The target is an SRR1-like domain-containing protein from Dictyostelia.

Target sequence: MSRASKGLSTIINSVRSKADPILLFGVGNYESITSRNSIGIKAINQFAGQIGLKWIDFPDSCSKVSYSPDNNLLLVKCDTYLAKDNFEVLKRLLILMPNIRSDTFCAIHYEHLFKLGIVESVFGGRTRHNEALLGISSVFQTENYHRVPIGIAHPVDDISFKTNPYTMHSVYQDTTRPFVVNRFPDIQMEMVDKVVVPQAAKEIMNSISTIKKHIARKNESEEHDMSSFKSPRINFDNMETIQY

Starting nanobody (VHH), numbered sequentially along the chain: QVQLVESGGGVVQTGDSLMLSCTVSGHTSNILATGWFRQTPRKQREFVAAILVDSGSTIYGNSVKGRFTVSRDNAKNMVYLRMNSLKPEDTAVYFCAVPKFVTDRGGYTRVYIYWGQGTQVTVSS

The two are predicted to dock like this:
């Protein structure tokens, strides 16, 4: 029943019609999939494959999208020329689907402050060090959103990068962009594909679980009249500070 | 808060062109885009076109791509929709729209769309 344009319109309308869609946002540029900056896209590709999702082109947005209606999950992977411009993709998504909120959003992204192989599921924290996150935080006007940082190492600690005559200049000038846009060395790529990316897909599941708990708490009313059987409400604001 | 006034609607024939205008005033901080949606009596509002405030980049709905052009004049606080090669299917109420970031009670950011009153466009066969 669907053509490519009808498929995209169906996804947009489905997301717009539902409360609390979850957006998983794959940082990078998928035409350069072996680049360090695209490791979040490798992870979201693995996750999409695990749950049987297929990708649809998003014309005019430098991205592909996929949607799981049963899970109310929207997946996006970016292909702006530089990852620092991925925020333009986010802006376009929010115009079309304004019910997407910062508290149901998760960025899956490279992290040059983490050693290769370190993957976490976090809420909030520092974003100014990462050019792609800086743009995303500027769009939401907050750093309080979910993330799956995936460690790619740092150029000062990567011997092949800092001893390469074509890249060592960047290390001494304290810029991370040349490191981030370069591909992983072949020796590292096997660990990336076989260990790091599968681990990151598991952390995506953890972030979804955390977001679903947050949605459930937000929909629960403290004024809901169940007074005859009401247990004392635990103050989840204090208990949820780390997660939100 | 944001105040939106549309003009330029009317009755035209298939193949004609028409230009809609919208004045955007009031509390305009944190505006993501200015643009247009349209609605027929039995359907949800359909996205037509938008222009991003910071970059000037444009986005079009598939049904209007190549026929409609959105533009703006920052000096006049105006956004325009030029509609070419109009079809009977383009008959709708057209709404000027401003998606704007708002912060909810929990400190979380979302987009809220502010709407104008709408202007009728009717395309006769």
């Amino acid at each position: 029943m669907s053509r490519a344009s009808k498929g995209l319109s169906t996804i947009i309308n489905s997301v717009r019609s539902k409360a609390d869609p979850i957006l998983l946002f794959g940082v990078g540029n998928y035409e350069s999939i072996t680049s360090r900056n695209s490791i979040g896209i490798k992870a979201i590709n693995q996750f999409a494959g695990q749950i049987g999702l297929k990708w649809i082109d998003f014309p005019d947005s430098c991205s592909k999208v996929s949607y799981s209606p049963d899970n109310n999950l929207l997946l996006v992977k970016c292909d702006t020329y530089l990852a620092k411009d991925n925020f333009e993709v986010l802006k376009r998504l929010l115009i079309l689907m304004p019910n997407i909120r910062s508290d149901t959003f998760c960025a899956i992204h490279y992290e040059h402050l983490f050693k290769l192989g370190i993957v976490e599921s976090v809420f909030g924290g520092r974003t100014r060090h990462n050019e792609a996150l800086l743009g995303i935080s500027s769009v939401f006007q907050t750093e309080n959103y979910h993330r799956v940082p995936i460690g790619i190492a740092h150029p000062v600690d990567d011997i092949s990068f800092k001893t390469n005559p074509y890249t060592m200049h960047s290390v001494y000038q304290d810029t991370t962009r040349p490191f981030v846009v370069n591909r992983f060395p072949d020796i590292q790529m096997e660990m990336v594909d076989k260990v790091v990316v599968p681990q990151a897909a598991k952390e995506i599941m953890n972030s979804i679980s955390t977001i679903k708990k947050h949605i459930a708490r937000k929909n629960e009313s403290e004024e809901h009249d169940m007074s005859s059987f009401k247990s004392p409400r635990i103050n989840f604001d204090n208990m949820e500070t780390i997660q939100y | 808060q944001v105040q939106l006034v549309e003009s330029g609607g009317g009755v035209v024939q298939t193949g004609d062109s028409l230009m809609l205008s919208c004045t955007v005033s009031g509390h305009t901080s944190n505006i993501l885009a200015t643009g247009w949606f349209r609605q027929t009596p039995r359907k949800q509002r359909e996205f037509v076109a938008a222009i991003l405030v910071d970059s000037g980049s444009t986005i079009y709905g598939n049904s209007v791509k190549g026929r409609f052009t959105v533009s703006r004049d920052n000096a006049k606080n105006m956004v325009y929709l030029r509609m070419n090669s109009l079809k009977p299917e383009d008959t709708a109420v057209y709404f000027c729209a401003v998606p704007k970031f708002v912060t909810d009670r929990g400190g979380y950011t979302r987009v809220y769309i502010y709407w104008g009153q709408g202007t009728q466009v009717t395309v006769s066969s």

All structures and changes in binding described here are computed by a model, and none has been measured.

The first mutant, A33->P, gives a large loss in predicted affinity. In the starting design, A33 of the binder's CDR1 rests against I95, on a target helix. With proline there, the model finds no reliable way to place the binder. Proline restricts the backbone and removes its amide hydrogen, so it may distort the loop where it meets the helix.

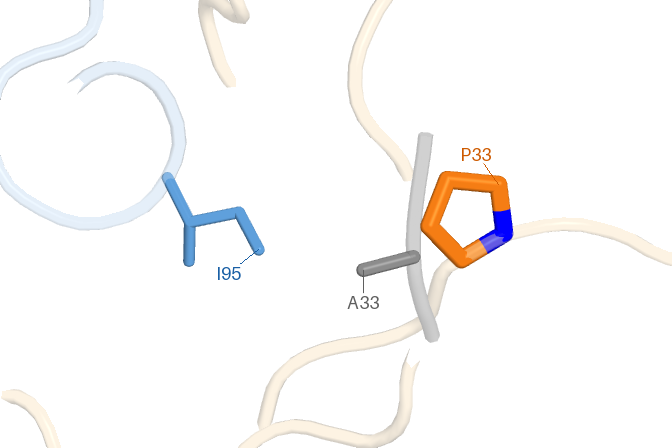
A33->P laid onto the earlier design's pose near target I95, with the old side chain gray, the new one orange and target residues blue. In every panel, a dashed line is a polar contact in that particular model; the description keeps to bonds found in a majority of the models.

Next is the binder carrying D54->Y, which underperforms the running best in predicted binding. D54, in CDR2, forms a salt bridge with the target's K91, and the tyrosine mutant has no dependable pose. The mutation both removes a negative charge and adds a bulky ring, so this result alone cannot tell us which matters.

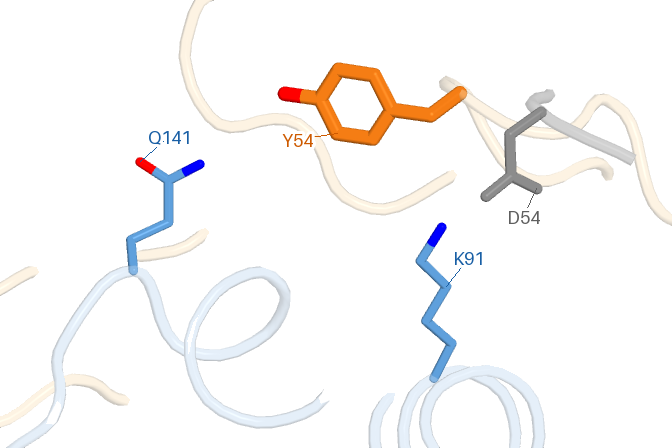
D54->Y with target residues K91 and Q141.

The S57->M variant should bind the target much less tightly than the running best. S57, also in CDR2, only grazes the target's R92, yet replacing it leaves the complex poorly defined. A residue with little contact can still matter: this spot may have room for a small polar side chain but not a long hydrophobic one.

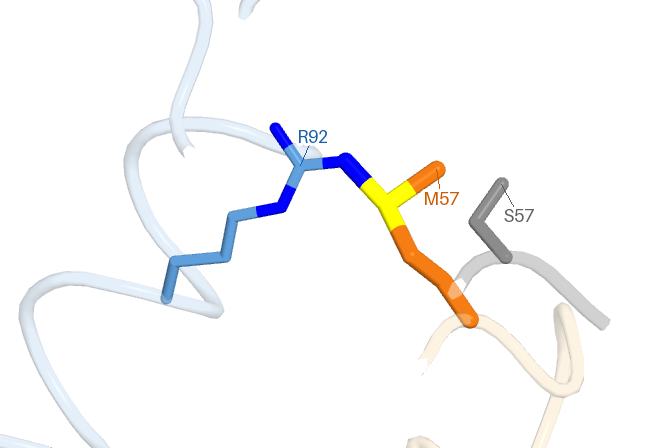
S57->M with target residue R92.

With A33->T, predicted affinity falls sharply. Alanine's methyl group lies against the target's I95, whereas threonine yields no convincing arrangement of the two proteins. Threonine lacks proline's backbone restrictions, so the simplest reading of both mutations is that the space beside I95 is too tight for a larger residue.

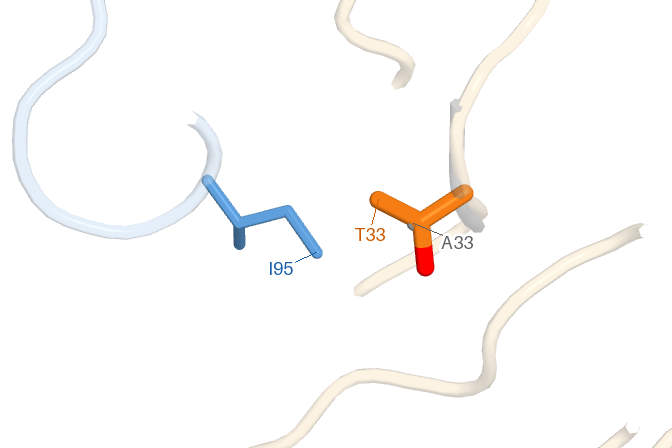
A33->T laid onto the earlier design's pose, with target residue I95.

The binder carrying L52->T falls short of the running best in modelled binding. L52, in CDR2, lies against the target's K91 and I95, and the mutant cannot be placed with confidence. Leucine suits both isoleucine and the hydrocarbon stem of lysine. Threonine is shorter and partly polar, and probably covers that surface less well.

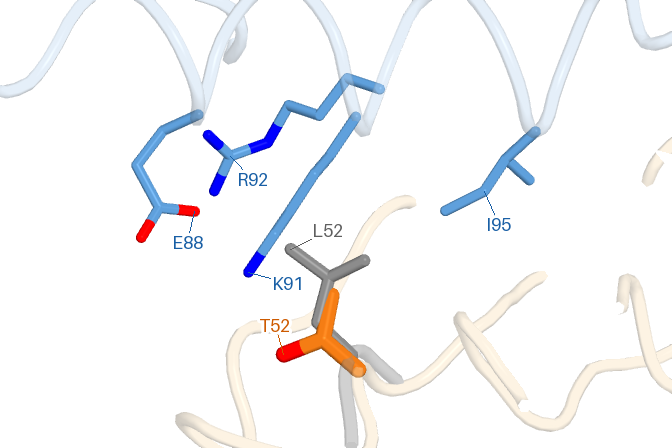
L52->T laid onto the earlier design's pose, with target residues E88, K91, R92 and I95.

The Y108->H variant is expected to bind far more weakly than the running best. Y108, in CDR3, sits against the target's D103, F123 and H214, away from the I95 helix. Histidine offers a smaller, more polar ring, and the model no longer settles on a pose. Poorer packing is one possibility, but without a trustworthy structure the cause stays uncertain.

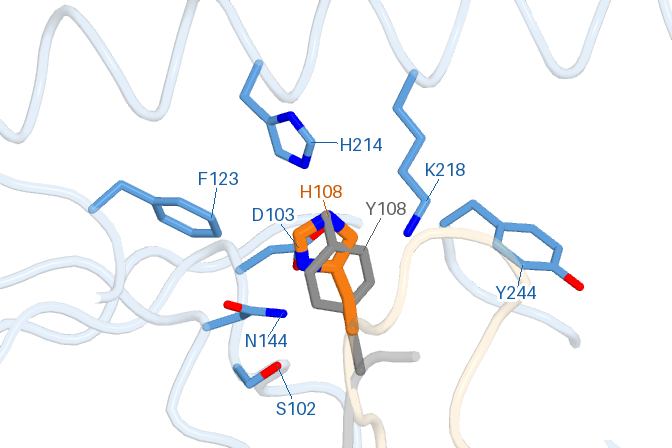
Y108->H with target residues S102, D103, F123, N144, H214, K218 and Y244.

L52->G brings a large drop in predicted affinity. Glycine removes the whole side chain that touched the target's K91 and I95, and no reliable pose remains. Threonine gave a smaller predicted loss here, which suggests that the position needs hydrophobic bulk and suffers more as more is taken away.

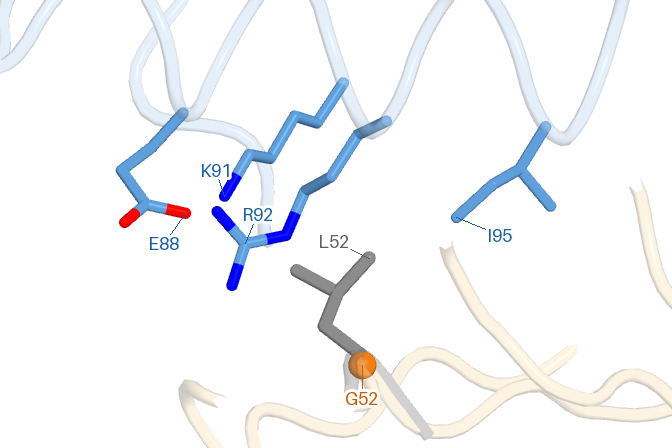
L52->G laid onto the earlier design's pose, with target residues E88, K91, R92 and I95.

Carrying T109->V, the binder far outperforms the running best in predicted binding, and this mutant becomes the new running best. T109, in CDR3, uses its backbone to hydrogen-bond with the target's S102. It also leans on target F140 and forms a hydrogen bond to that residue's backbone. Valine, with a methyl in place of the hydroxyl, gives up the bond to F140 and keeps the rest.

The pose also shifts, bringing binder R110 against target F236 and binder W115 against target I242. The local contacts do not explain so large a gain, which may owe more to this repositioning than to valine's own packing.

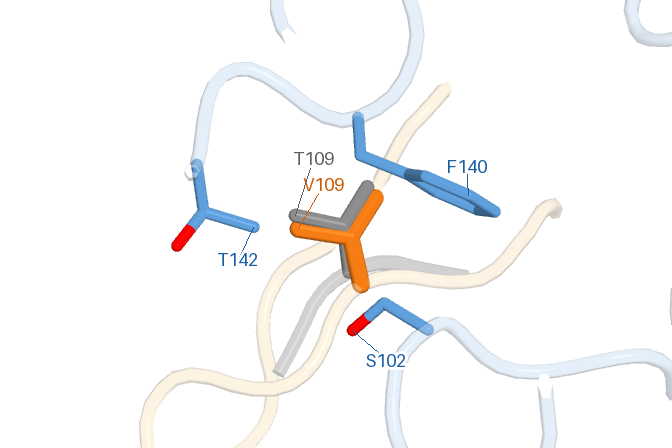
T109->V with target residues S102, F140 and T142.

The F101->L variant should bind much less tightly than the running best, which now includes V109. The ring of F101, in CDR3, contacts the target's L94 and V139. Leucine is hydrophobic too, but its mutant has no well-defined pose. This patch seems to need the reach or flat shape of phenylalanine as well as its nonpolar character.

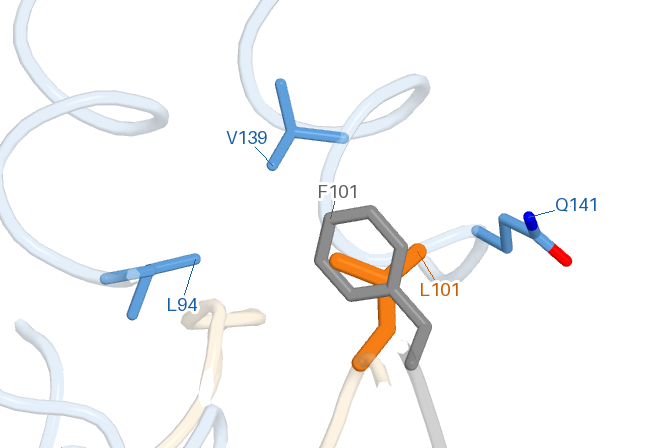
F101->L laid onto the earlier design's pose, with target residues L94, V139 and Q141.

Y112->K produces a gain in predicted affinity and is carried forward alongside V109. Y112, in CDR3, lies against the target's F236, while lysine makes no lasting contact with the target. The contacts therefore do not account for the improvement. A flexible, charged side chain may simply suit an exposed position, and the aromatic contact appears dispensable.

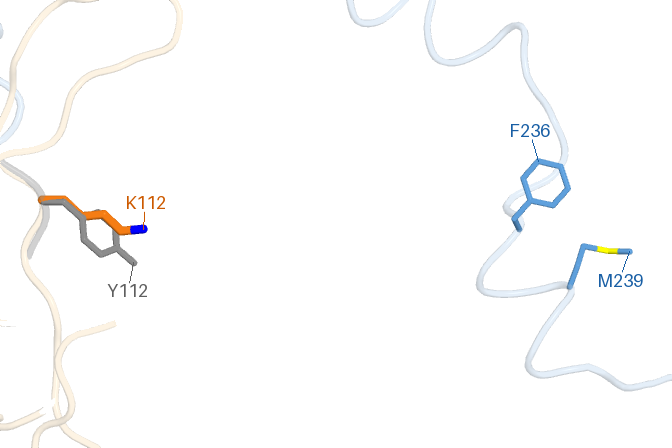
Y112->K with target residues F236 and M239.

The binder carrying S57->I is predicted to bind far worse than the running best. As with methionine, serine's light touch on the target's R92 gives way to an uncertain pose. Both a flexible and a branched hydrophobic residue have now had this effect, supporting the inference that position 57 should stay small or polar.

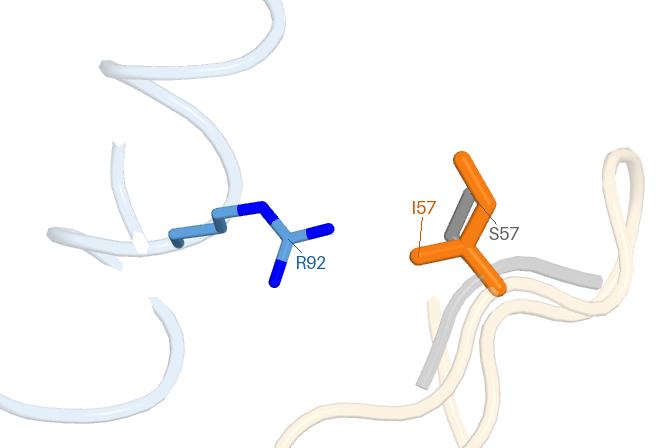
S57->I laid onto the earlier design's pose, with target residue R92.

The Y108->F variant should bind about as well as the running best, which stays unchanged. In the current design, Y108 contacts the target's D103 and H214. Phenylalanine keeps both and also reaches target F123. The tyrosine hydroxyl thus looks unnecessary, and the added contact brings no clear benefit.

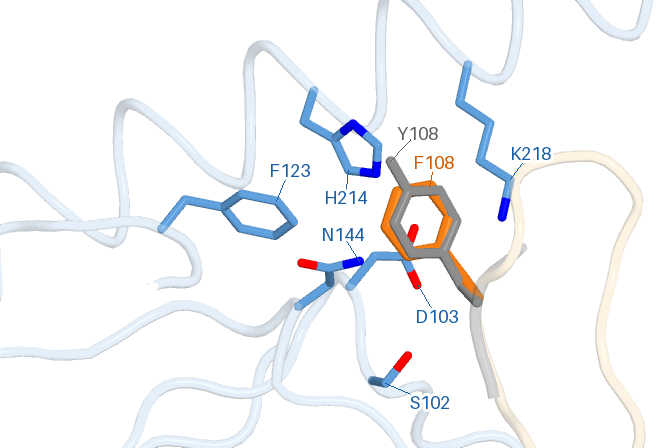
Y108->F with target residues S102, D103, F123, N144, H214 and K218.

Y108->N leaves predicted affinity about level, and tyrosine is retained. Asparagine still touches the target's D103 but loses H214, so even the ring is dispensable in this design. That makes size and polarity a poor explanation for the earlier histidine result. Histidine was tried before V109 and K112 were present, so the difference could lie in the surrounding design or in histidine itself.

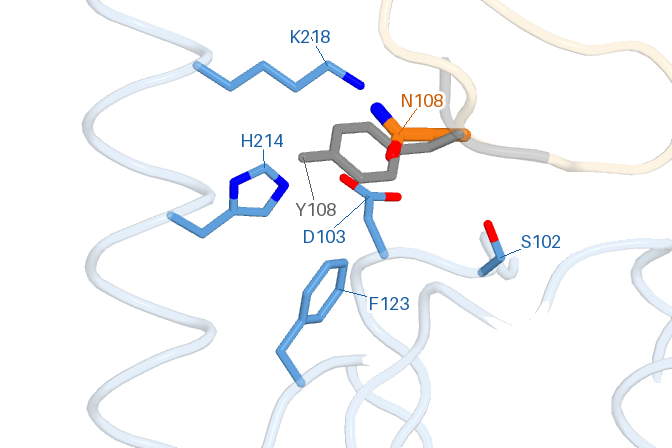
Y108->N with target residues S102, D103, F123, H214 and K218.

With P99->F, the binder outperforms the running best in modelled binding, and F99 joins V109 and K112. This CDR3 position touches the target's I95 both before and after the mutation, and binder I59 now regains contact with I95 as well. Phenylalanine offers a broader nonpolar face than proline and may enclose the isoleucine more fully. Freeing the backbone from proline's constraint could also contribute.

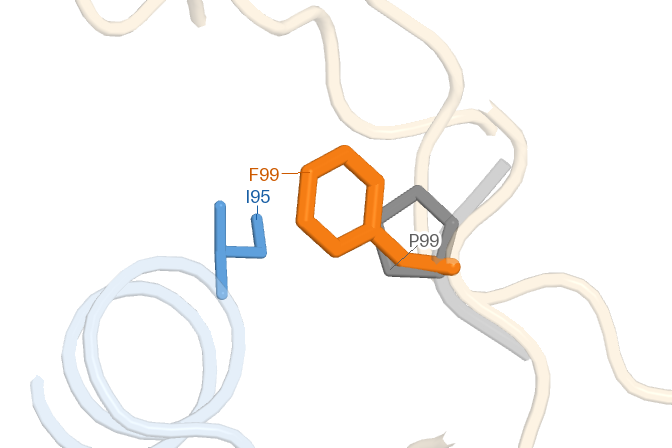
P99->F with target residue I95.

The D54->N variant is expected to bind as well as the running best, and aspartate stays. The salt bridge to the target's K91 dwindles to a faint contact, at no evident cost. Asparagine keeps aspartate's size without its charge, so the earlier loss with tyrosine more likely reflects bulk, although the two were tried in different backgrounds.

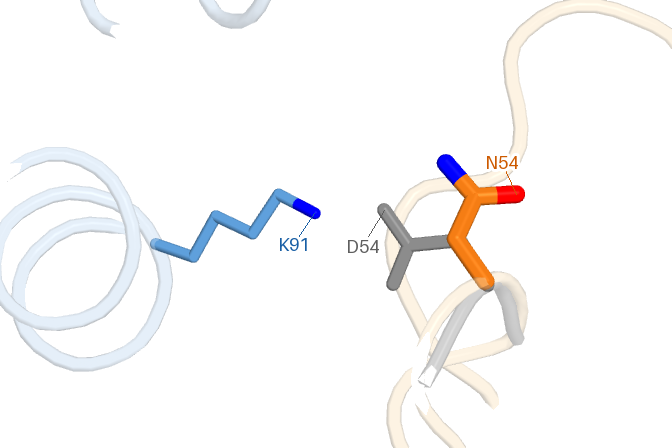
D54->N with target residue K91.

For I59->L, predicted affinity is about unchanged, and the mutation is not kept. I59, in CDR2, rests on the target's R92 and I95, whereas leucine meets target D60 and L96. Nearby, R92 loses its hydrogen bond to the backbone of binder T58 and gains one to binder S57. These exchanges appear to balance out. The new bond also shows something serine can do that methionine and isoleucine side chains cannot.

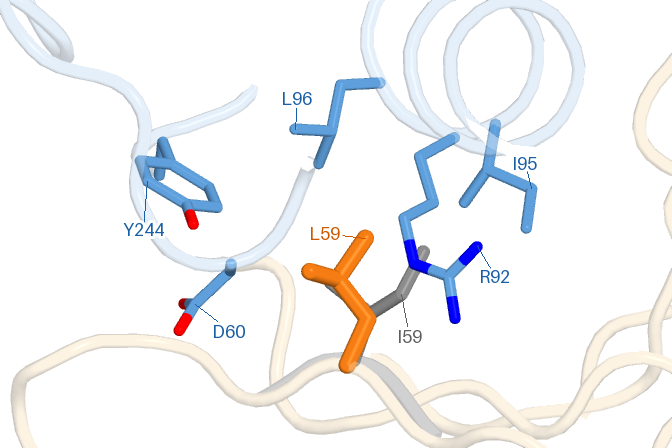
I59->L with target residues D60, R92, I95, L96 and Y244.

The binder carrying V109->T matches the running best in predicted binding, so valine remains. Threonine restores the hydrogen bond to the backbone of target F140, while the bonds to target S102 and the packing against F140 persist. This reverses a mutation that earlier gave a large predicted gain, yet that gain is not lost. With K112 and F99 present, the interface may no longer depend on valine. A mutation's effect belongs to the design in which it is tested.

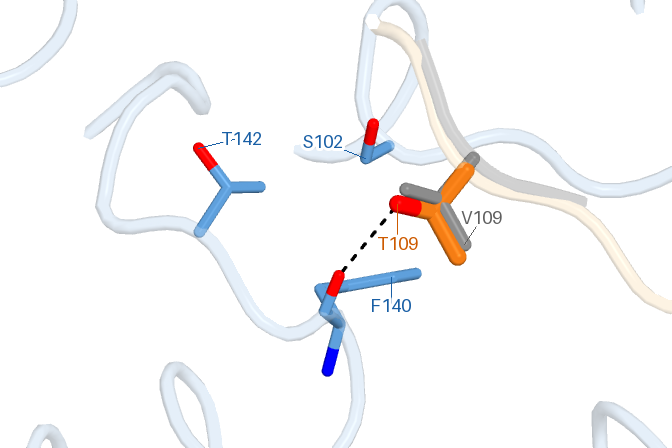
V109->T with target residues S102, F140 and T142.

The best design overall combines T109->V, Y112->K and P99->F, all in CDR3. It has a confidently modelled interface and is predicted to bind far better than the starting nanobody.

Final sequence: QVQLVESGGGVVQTGDSLMLSCTVSGHTSNILATGWFRQTPRKQREFVAAILVDSGSTIYGNSVKGRFTVSRDNAKNMVYLRMNSLKPEDTAVYFCAVFKFVTDRGGYVRVKIYWGQGTQVTVSS

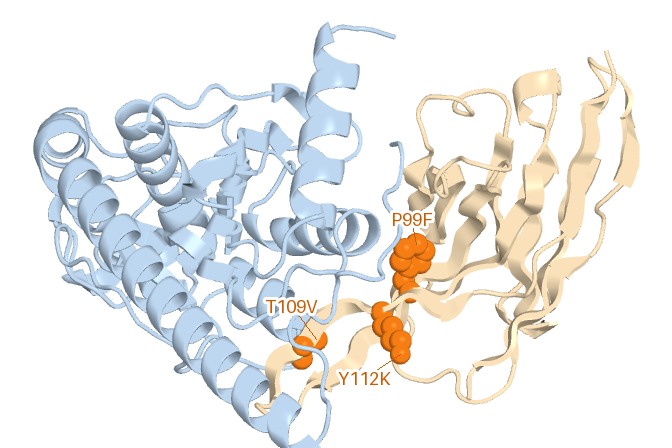
The whole final complex, with the target pale blue, the binder pale orange and the side chains that differ from the start as orange spheres.

For this target, the predictions favor a close hydrophobic fit around the helix bearing K91, L94 and I95. On the binder, that means a tiny alanine at 33, leucine at 52, and phenylalanine at 99 and at 101, the latter facing target V139. Isoleucine and leucine both serve at 59. Position 57 does best as serine beside target R92, and position 54 accepts a compact polar residue, charged or not, beside target K91.

Along CDR3, the modelled interface relies on backbone hydrogen bonds from position 109 to target S102, with either valine or threonine against target F140 in the final design. Lysine is favored over tyrosine at 112, and position 108 tolerates tyrosine, phenylalanine or asparagine. The final model also has salt bridges from binder K65, D104 and R105 to target D60, K218 and D225, respectively, and framework contacts with target E240 to Q243, but no mutation tests their importance.

The predictions argue against enlarging binder position 33, shrinking 52, placing tyrosine at 54 or large hydrophobic residues at 57, and trading the ring at 101 for leucine. Histidine at 108 is also best avoided, though it was tried only in the starting design.